Biochemist: The target is an isochorismatase-like domain-containing protein from Enterococcus: MLKKMLLVLDGQTGVLDRGIHKKNQIISNINLLIDKFDTIQQPILFTRHTNKTSLVAETGSWELVSTIRCPETPIYFNKKRSNIFAEENFIELLKRLNIQTIYICGFVTNGCVQVACLESQSRGFETFLLEDAHSTFVKNAEKVIDSWNQKLAEAGIEVSKTHEAIEQLAND

The starting binder is a nanobody, numbered sequentially rather than by an antibody scheme: QLQLVESGGGLVQAGGSMRLSCAASRNIEDLNVGWHRQAPGKQRELVAKIFDDRAFYADSVKGRFTISRDNTKNTVYLQMNSLKVEDTAVYYCAARRRGSVKSYWGQGTQVTVSS

This is the structural model for those sequences.
């Protein structure tokens, strides 16, 4: 059977502590998605961005925030580039898991999130963006989020609200 | 509720052209409609999609394939030119209402490109 994957990008302490717009609401939506994918037994993958400054591997800042739920069988992927699809072992993992559809959420909107959306679709994955489950810490964050939701929809990304996705996945 | 029927597949020589049709059982103006393909032993992949007045094409077909629609016939087309053996697959039409994660799939049409 074809598999759907929830991709939770960079929910790391060092990212979320930088003043993420509507942080608690975004985390709540991510947790609803995690619970849903756990219930339907579909893969949930968490990325951790790693660098030599603010997100140094194995530090507190690099670790996922404790307020993001840990599903029954989490999959972790450490990345060094904003474009996770540039990581060959990520592509190999998706093939091994038989992933054909990717649901994207996480951080940050104008960085890893939008890159993951476009690169996923470019490689032939059916790509969904949860429009209310990603955010950023940049100036004018609400405008940036709304602009990217529209820009990605205009590029062909399937943009959906968390509540609607959860209801419709239950019927899948 | 929404039914999709693909047609137009068959056998074609490399370098040739073929046009696929996806007929919908209702009006398609509010739908995002895509063509996907699955080659033997491979995962199904998105090839092209049409949404509003815009289109997306996967890198592997860009410049060779054209998606279009005729709202009066409730039909989406995939014009495939400069076909390669690697284009051999079952081609599926899929449609989704905007904002929905629910997809409706056709049964597929076989395209075989011979060298």
């Amino acid at each position: 059977m074809l598999k759907k994957m929830l991709l939770v990008l960079d929910g790391q302490t060092g990212v979320l502590d930088r003043g993420i717009h509507k942080k608690n609401q975004i985390i709540s939506n991510i947790n609803l998605l995690i619970d849903k994918f756990d219930t339907i037994q579909q893969p949930i993958l968490f990325t951790r961005h790693t660098n030599k400054t603010s997100l140094v591997a194995e530090t507190g800042s690099w670790e996922l925030v404790s307020t993001i739920r840990c599903p029954e069988t989490p999959i972790y992927f450490n990345k060094k580039r904003s474009n996770i699809f540039a990581e060959e072992n990520f592509i190999e993992l998706l093939k091994r898991l038989n992933i054909q559809t990717i649901y994207i959420c996480g951080f940050v909107t104008n960085g890893c999130v939008q890159v993951a959306c476009l690169e996923s679709q470019s490689r032939g994955f059916e790509t969904f963006l949860l429009e209310d489950a990603h955010s950023t810490f940049v100036k004018n964050a609400e405008k940036v989020i709304d602009s990217w939701n529209q820009k990605l929809a205009e590029a062909g990304i399937e943009v959906s609200k968390t509540h609607e996705a959860i209801e419709q996945l239950a019927n899948d | 509720q929404l039914q999709l029927v693909e047609s137009g597949g068959g056998l074609v020589q490399a370098g040739g052209s073929m046009r696929l049709s996806c007929a919908a059982s209702r009006n398609i103006e509010d739908l995002n409609v895509g063509w996907h393909r699955q080659a033997p032993g491979k995962q199904r992949e998105l090839v092209a999609k049409i949404f509003d007045d815009r289109a997306f094409y996967a890198d592997s077909v860009k410049g060779r394939f054209t998606i279009s629609r005729d709202n009066t016939k409730n039909t989406v087309y995939l014009q495939m030119n400069s076909l390669k053996v690697e284009d051999t697959a079952v081609y599926y039409c899929a449609a989704r209402r905007r904002g929905s994660v629910k997809s409706y799939w056709g049964q597929g049409t076989q395209v075989t490109v011979s060298s």

Where does it sit?

Structural biologist: Across a patch of strands, loops and helices. From CDR3, Val101 rests on the target's Tyr103 and Phe128, while Arg96 forms salt bridges with target Glu126 and Glu158. CDR2 covers target Glu154 to Gly156, and the framework meets target Ser122 and Gly124. All structures and binding outcomes here are computed, and none has been measured.

Biochemist: Does the nanobody bind better with Ser100 to Asn and Lys102 to Asn?

Structural biologist: Yes, it is predicted to bind better, so this design becomes the incumbent, the base for further swaps. Both CDR3 residues meet target Gln168. Position 100 trades a hydrogen bond for packing, while 102 now bonds to the glutamine's backbone. Binder Asp59 also gains a backbone hydrogen bond with target Ser122. Neither swap can be credited alone.

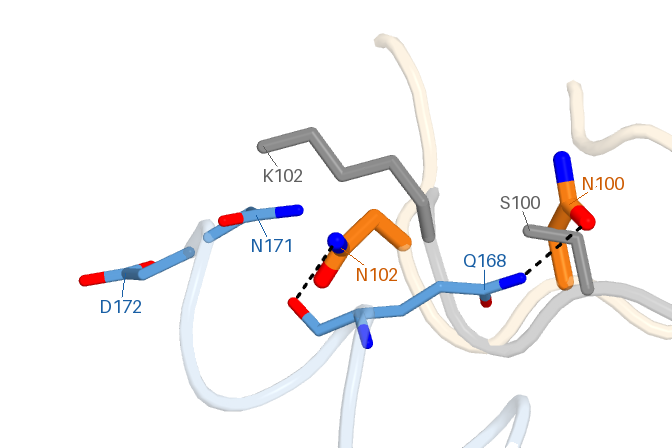
Ser100 to Asn and Lys102 to Asn, with old side chains gray, new ones orange, and target Gln168, Asn171 and Asp172 blue. The close-ups each come from a single predicted structure, whose polar contacts are dashed; the discussion ignores those that don't recur across predictions.

Biochemist: Would Gly99 to Lys bind better or worse than the incumbent?

Structural biologist: Far worse, by prediction. This CDR3 glycine hydrogen-bonds through its backbone to target Ser160. Lysine loses that bond and only grazes the surface, despite the acidic residues nearby. The loop may need glycine's small size or backbone freedom.

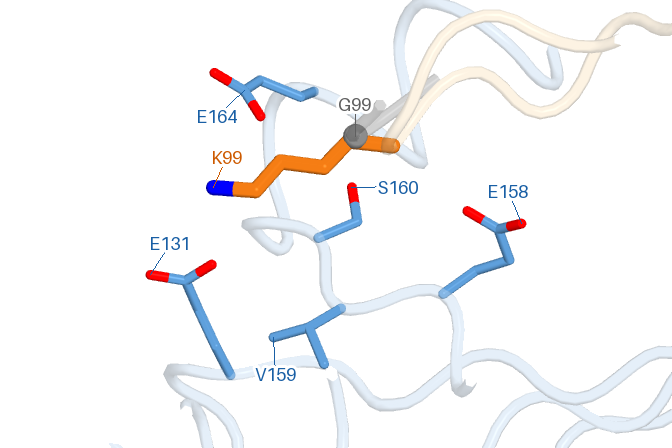
Gly99 to Lys beside target Glu131, Glu158, Ser160 and Glu164.

Biochemist: Which way does Val101 to Pro shift affinity?

Structural biologist: Downward; predicted affinity drops. Valine lies against target Tyr103, Phe128, Ala165, Gln168 and Leu169, with a backbone hydrogen bond to Gln168. Proline, which has no backbone NH, loses that bond and contacts target Lys4, Phe128 and Gln168. Binder Lys49 also loses its salt bridge to target Glu158, though which change matters is unclear.

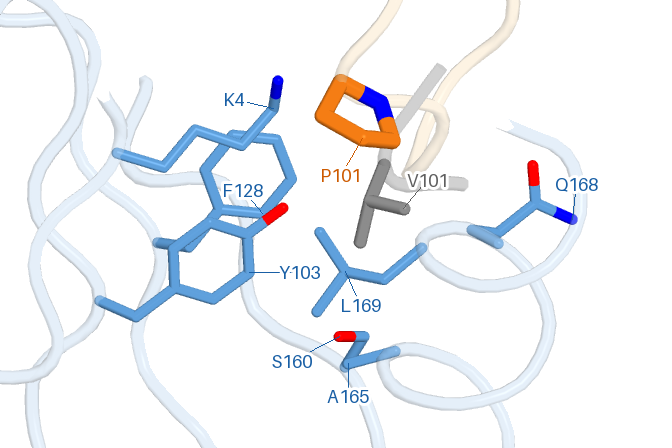
Val101 to Pro among target Lys4, Tyr103, Phe128 and Gln168.

Biochemist: Does Gly99 to Leu give the target a stronger partner?

Structural biologist: No, a much weaker one is expected. Glycine bonds to target Ser160, but the leucine design cannot be placed reliably, so its contacts are unknown. With both a charged and a hydrophobic replacement faring badly, the trouble is probably the loss of glycine itself.

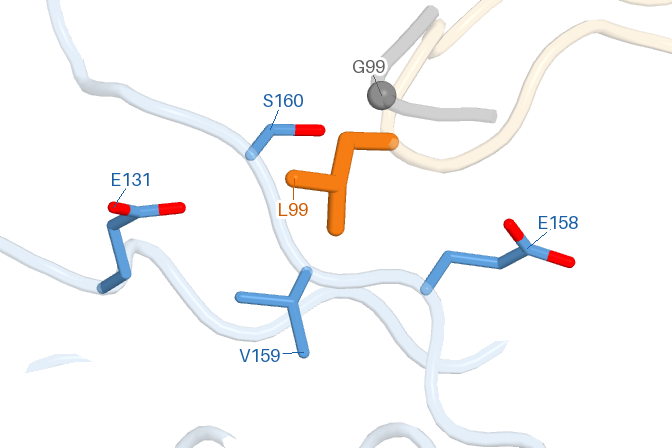
Gly99 to Leu, laid onto the incumbent's pose, near target Glu158, Val159 and Ser160.

Biochemist: Does it bind better with Phe56 to Leu?

Structural biologist: No, the prediction is worse. This CDR2 ring lies against target Gln121 and Ser122. Leucine keeps the first but exchanges the second for target Gly156. A broad, flat ring may cover this surface better than a branched chain.

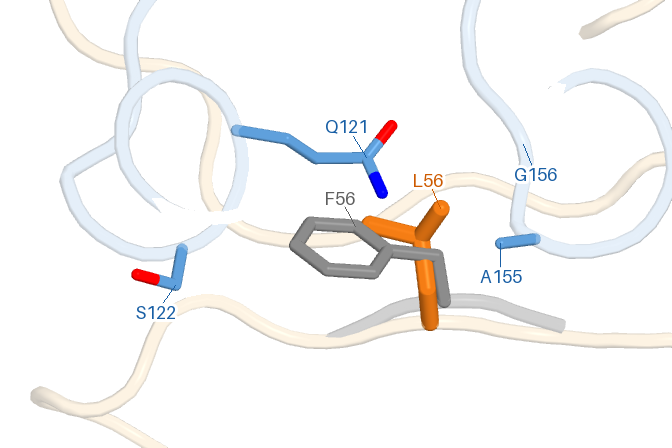
Phe56 to Leu beside target Gln121, Ser122 and Gly156.

Biochemist: Would Phe51 to Leu with Val101 to Ala bind better or worse?

Structural biologist: Far worse, as modelled. In CDR2, Phe51 covers target Glu154 to Gly156, whereas leucine merely brushes Glu158. Ala101 still reaches the target's two aromatic rings but loses Ala165, Gln168 and Leu169. Both swaps shrink a hydrophobic side chain, and either could be responsible.

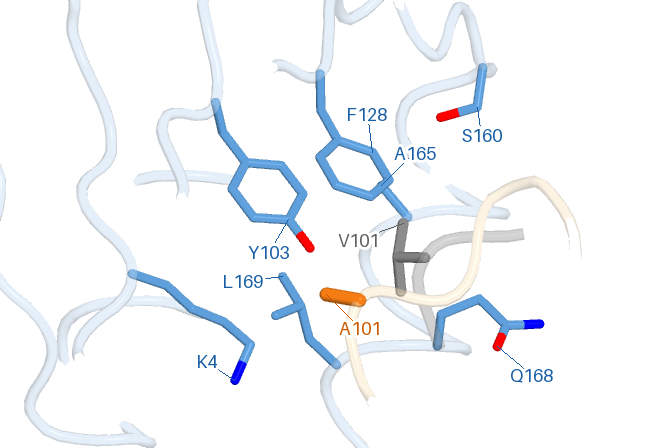
Val101 to Ala among target Tyr103, Phe128, Gln168 and Leu169.

Biochemist: Where does affinity go with Phe51 to Tyr and Phe56 to Leu?

Structural biologist: Sharply downward, in the prediction. The original rings cover the target around Ala155 and Gln121, but this design has no trustworthy placement to compare. Leu56 alone costs less, which suggests that the added hydroxyl at 51 does further harm, at least in this pairing.

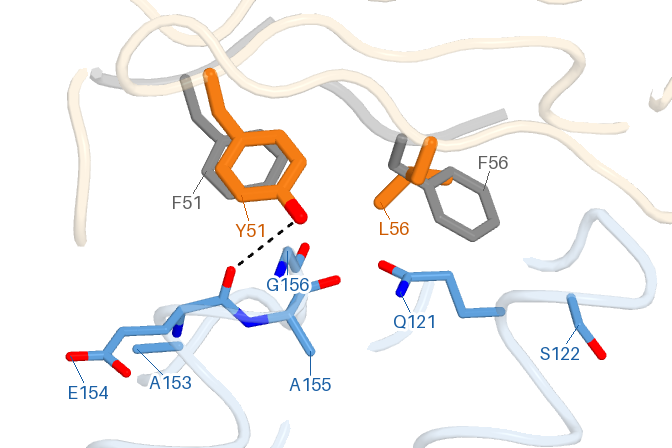
Phe51 to Tyr and Phe56 to Leu near target Gln121, Ser122 and Ala153 to Gly156.

Biochemist: Do Lys49 to His and Arg54 to Tyr make a stronger partner?

Structural biologist: No, a far weaker one is predicted. In CDR2, Lys49 forms a salt bridge with target Glu158 and hydrogen bonds to Gln121 and the Gly156 backbone, while Arg54 leans on target Glu154. Removing two positive charges beside these glutamates may hurt, but the new arrangement is too uncertain to confirm that.

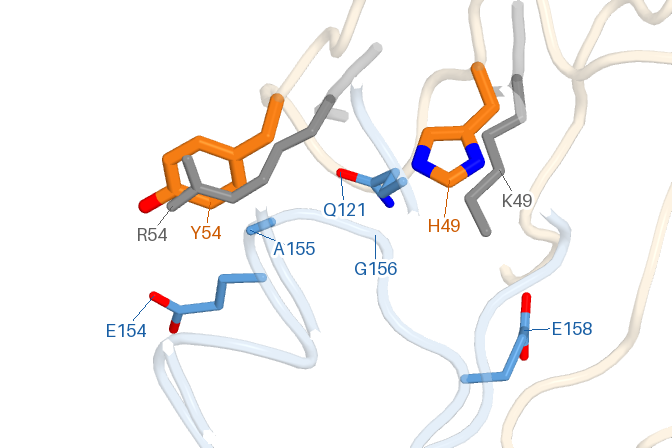
Lys49 to His and Arg54 to Tyr near target Gln121, Glu154 and Glu158.

Biochemist: Is binding better with Arg98 to Lys?

Structural biologist: Yes, computed binding improves, and Lys98 joins the incumbent. Neither side chain at this CDR3 position holds a lasting contact with the target, and binder Lys49 loses its hydrogen bond to target Gln121. The contacts don't explain the gain.

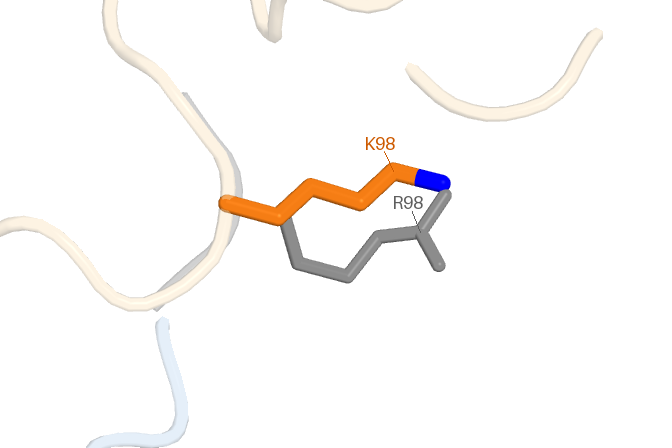
Arg98 to Lys, with no target residue near enough to draw.

Biochemist: Would Gly99 to His with Val101 to Tyr be better or worse than the incumbent?

Structural biologist: It is predicted to be far worse. The incumbent uses these positions to reach target Ser160 and the aromatic patch, while this design settles into no dependable position. Losing glycine could suffice, so tyrosine's own effect is unknown.

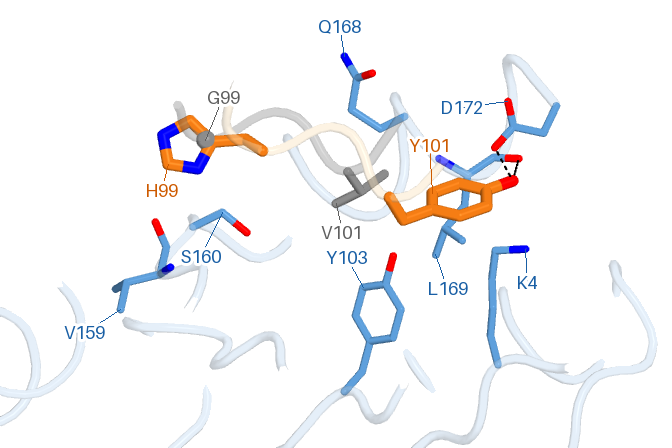
Gly99 to His and Val101 to Tyr near target Tyr103, Ser160 and Gln168.

Biochemist: How do Arg54 to Lys and Val101 to Asp shift affinity?

Structural biologist: Downward; modelled affinity falls. Lys54 lets go of target Glu154. Asp101 gains a salt bridge to target Lys4 and a hydrogen bond to Tyr103, but gives up valine's contacts with Ala165, Gln168 and Leu169. Stripping water from a carboxylate on this largely hydrophobic patch may cost more than the new bonds repay, though the two swaps aren't separated.

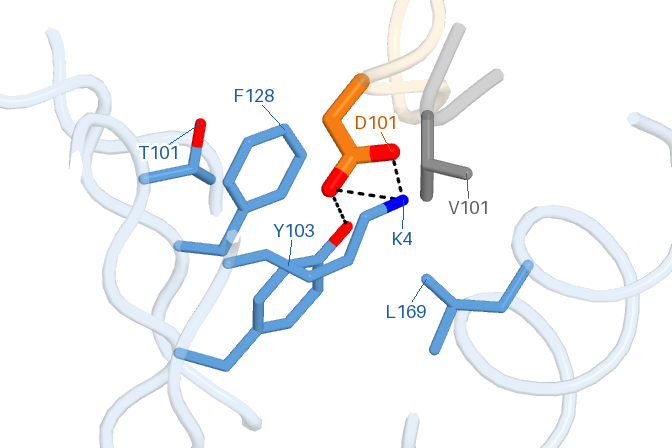
Val101 to Asp near target Lys4, Tyr103 and Phe128, with the old binder laid onto the new pose.

Biochemist: Do Asn32 to Val and Val101 to Pro give the target a stronger partner?

Structural biologist: Yes, a stronger one by prediction, and both enter the incumbent. In CDR1, Asn32 hydrogen-bonds to target Glu158, which valine only skims. Pro101 loses valine's backbone bond but sits against target Lys4, Tyr103, Phe128 and Gln168. Binder Phe56 now covers target Ala155 and Gly156 in place of Phe51, and binder Arg54 bonds to the backbone of target Glu154. Since proline alone scores as a loss in the earlier design, its value seems to depend on the surrounding sequence.

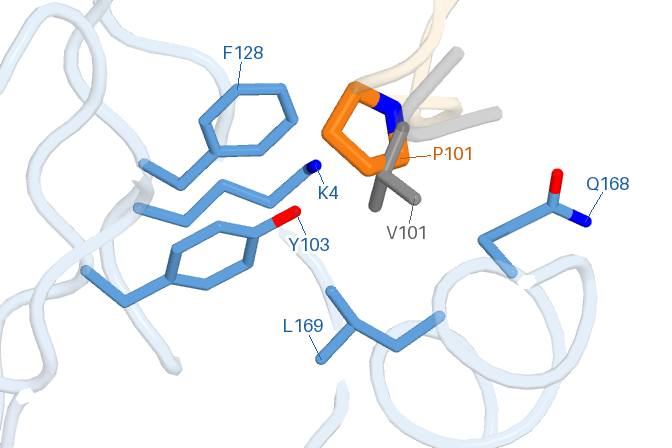
Val101 to Pro near target Lys4, Tyr103, Phe128 and Gln168, with the old binder laid onto the new pose.

Biochemist: Does it bind better with Val32 to Asn and Arg54 to Lys?

Structural biologist: No, it is expected to bind worse. Asn32 recovers its hydrogen bond to target Glu158, while Lys54 loses arginine's packing and hydrogen bond with target Glu154. This pair alone doesn't show which swap is costly.

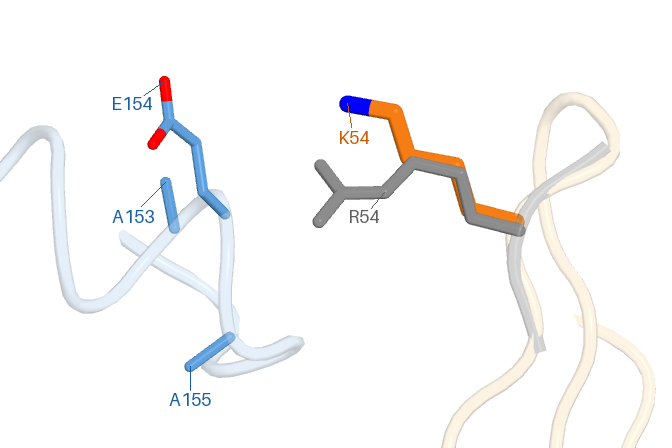
Arg54 to Lys beside target Ala153, Glu154 and Ala155.

Biochemist: Would Arg54 to Lys with Ser103 to Ala bind better or worse?

Structural biologist: Neither; the prediction is about the same, and the incumbent stays. Lys54 keeps the bond to the backbone of target Glu154, though not the packing. Binder position 103, in CDR3, makes no consistent contact either way. Lysine seems tolerable here, which hints that giving up Val32 matters in the previous design.

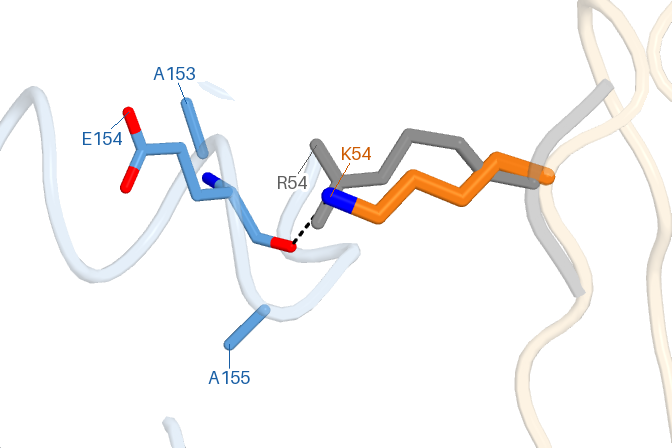
Arg54 to Lys with target Ala153 to Ala155.

Biochemist: Which way do Arg54 to Thr and Gly99 to Gln move affinity?

Structural biologist: Steeply downward, as computed. The short threonine loses target Glu154. Gln99 keeps the backbone bond that glycine now makes to target Glu158, and adds a hydrogen bond to the Val159 backbone and packing against Ser160. Those gains might conceal loop strain, but the loss at 54 may also contribute.

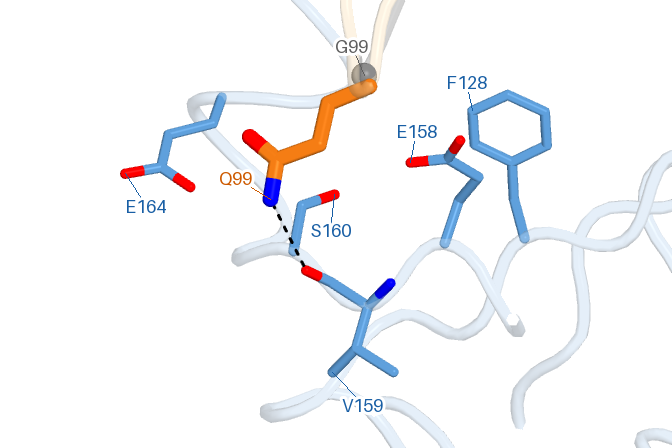
Gly99 to Gln beside target Glu158, Val159 and Ser160.

Biochemist: Do Asn100 to Ser and Pro101 to Asp make a stronger partner?

Structural biologist: No, a weaker one is predicted. Ser100 lacks the hydrogen bond that asparagine now makes to target Gln168. Asp101 again bonds to target Lys4 and Tyr103, but loses proline's contact with Gln168 and brings its negative charge near target Asp172. Repulsion and the cost of burying a charge are plausible contributors.

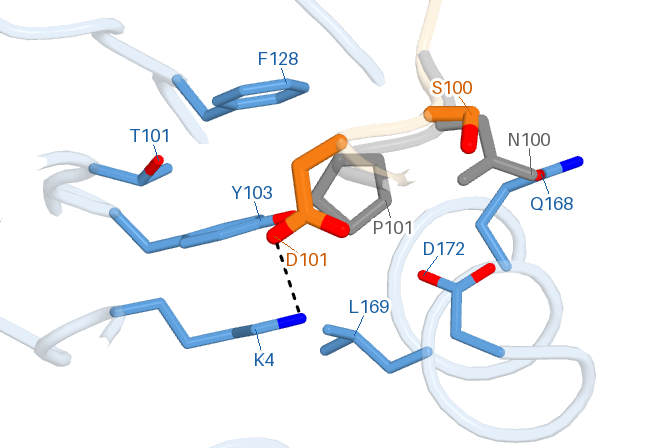
Asn100 to Ser and Pro101 to Asp near target Lys4, Tyr103, Gln168 and Asp172.

Biochemist: Which design is best overall?

Structural biologist: The one carrying Asn32 to Val, Arg98 to Lys, Ser100 to Asn, Val101 to Pro and Lys102 to Asn, predicted to bind far better than the start: QLQLVESGGGLVQAGGSMRLSCAASRNIEDLVVGWHRQAPGKQRELVAKIFDDRAFYADSVKGRFTISRDNTKNTVYLQMNSLKVEDTAVYYCAARRKGNPNSYWGQGTQVTVSS

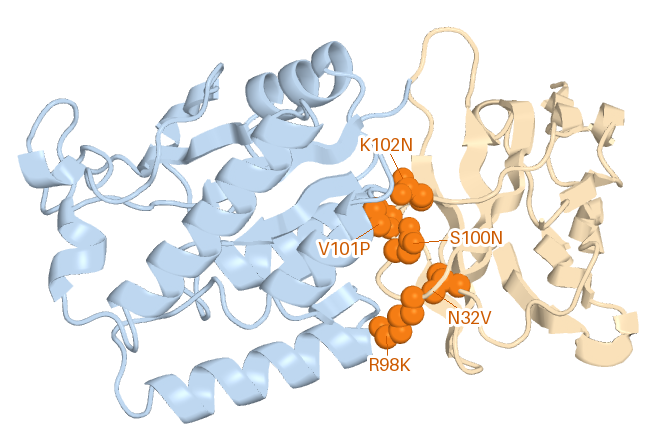
The final complex, with the target pale blue, the binder pale orange and side chains that differ from the start as orange spheres.

Biochemist: So what does this target want from a binder?

Structural biologist: In CDR3, the predictions favor glycine at 99 and a compact nonpolar residue at 101 against target Tyr103 and Phe128: valine, or proline when paired with Val32. They favor Asn100 and Asn102 together, which end up hydrogen-bonded to target Gln168 and Lys4, and Lys98 for no evident reason.

In CDR2, they favor phenylalanine at 56 and probably 51, with long basic side chains at 49 and 54 reaching the backbone of target Gly156 and Glu154. Binder Arg96 supplies salt bridges, and framework Leu46 and Asp59 pair with the target's backbone, though no swap tests those three.

The predictions argue against any of the tested side chains at 99, aspartate at 101, and trimming the CDR2 rings, even when a swap brings new hydrogen bonds.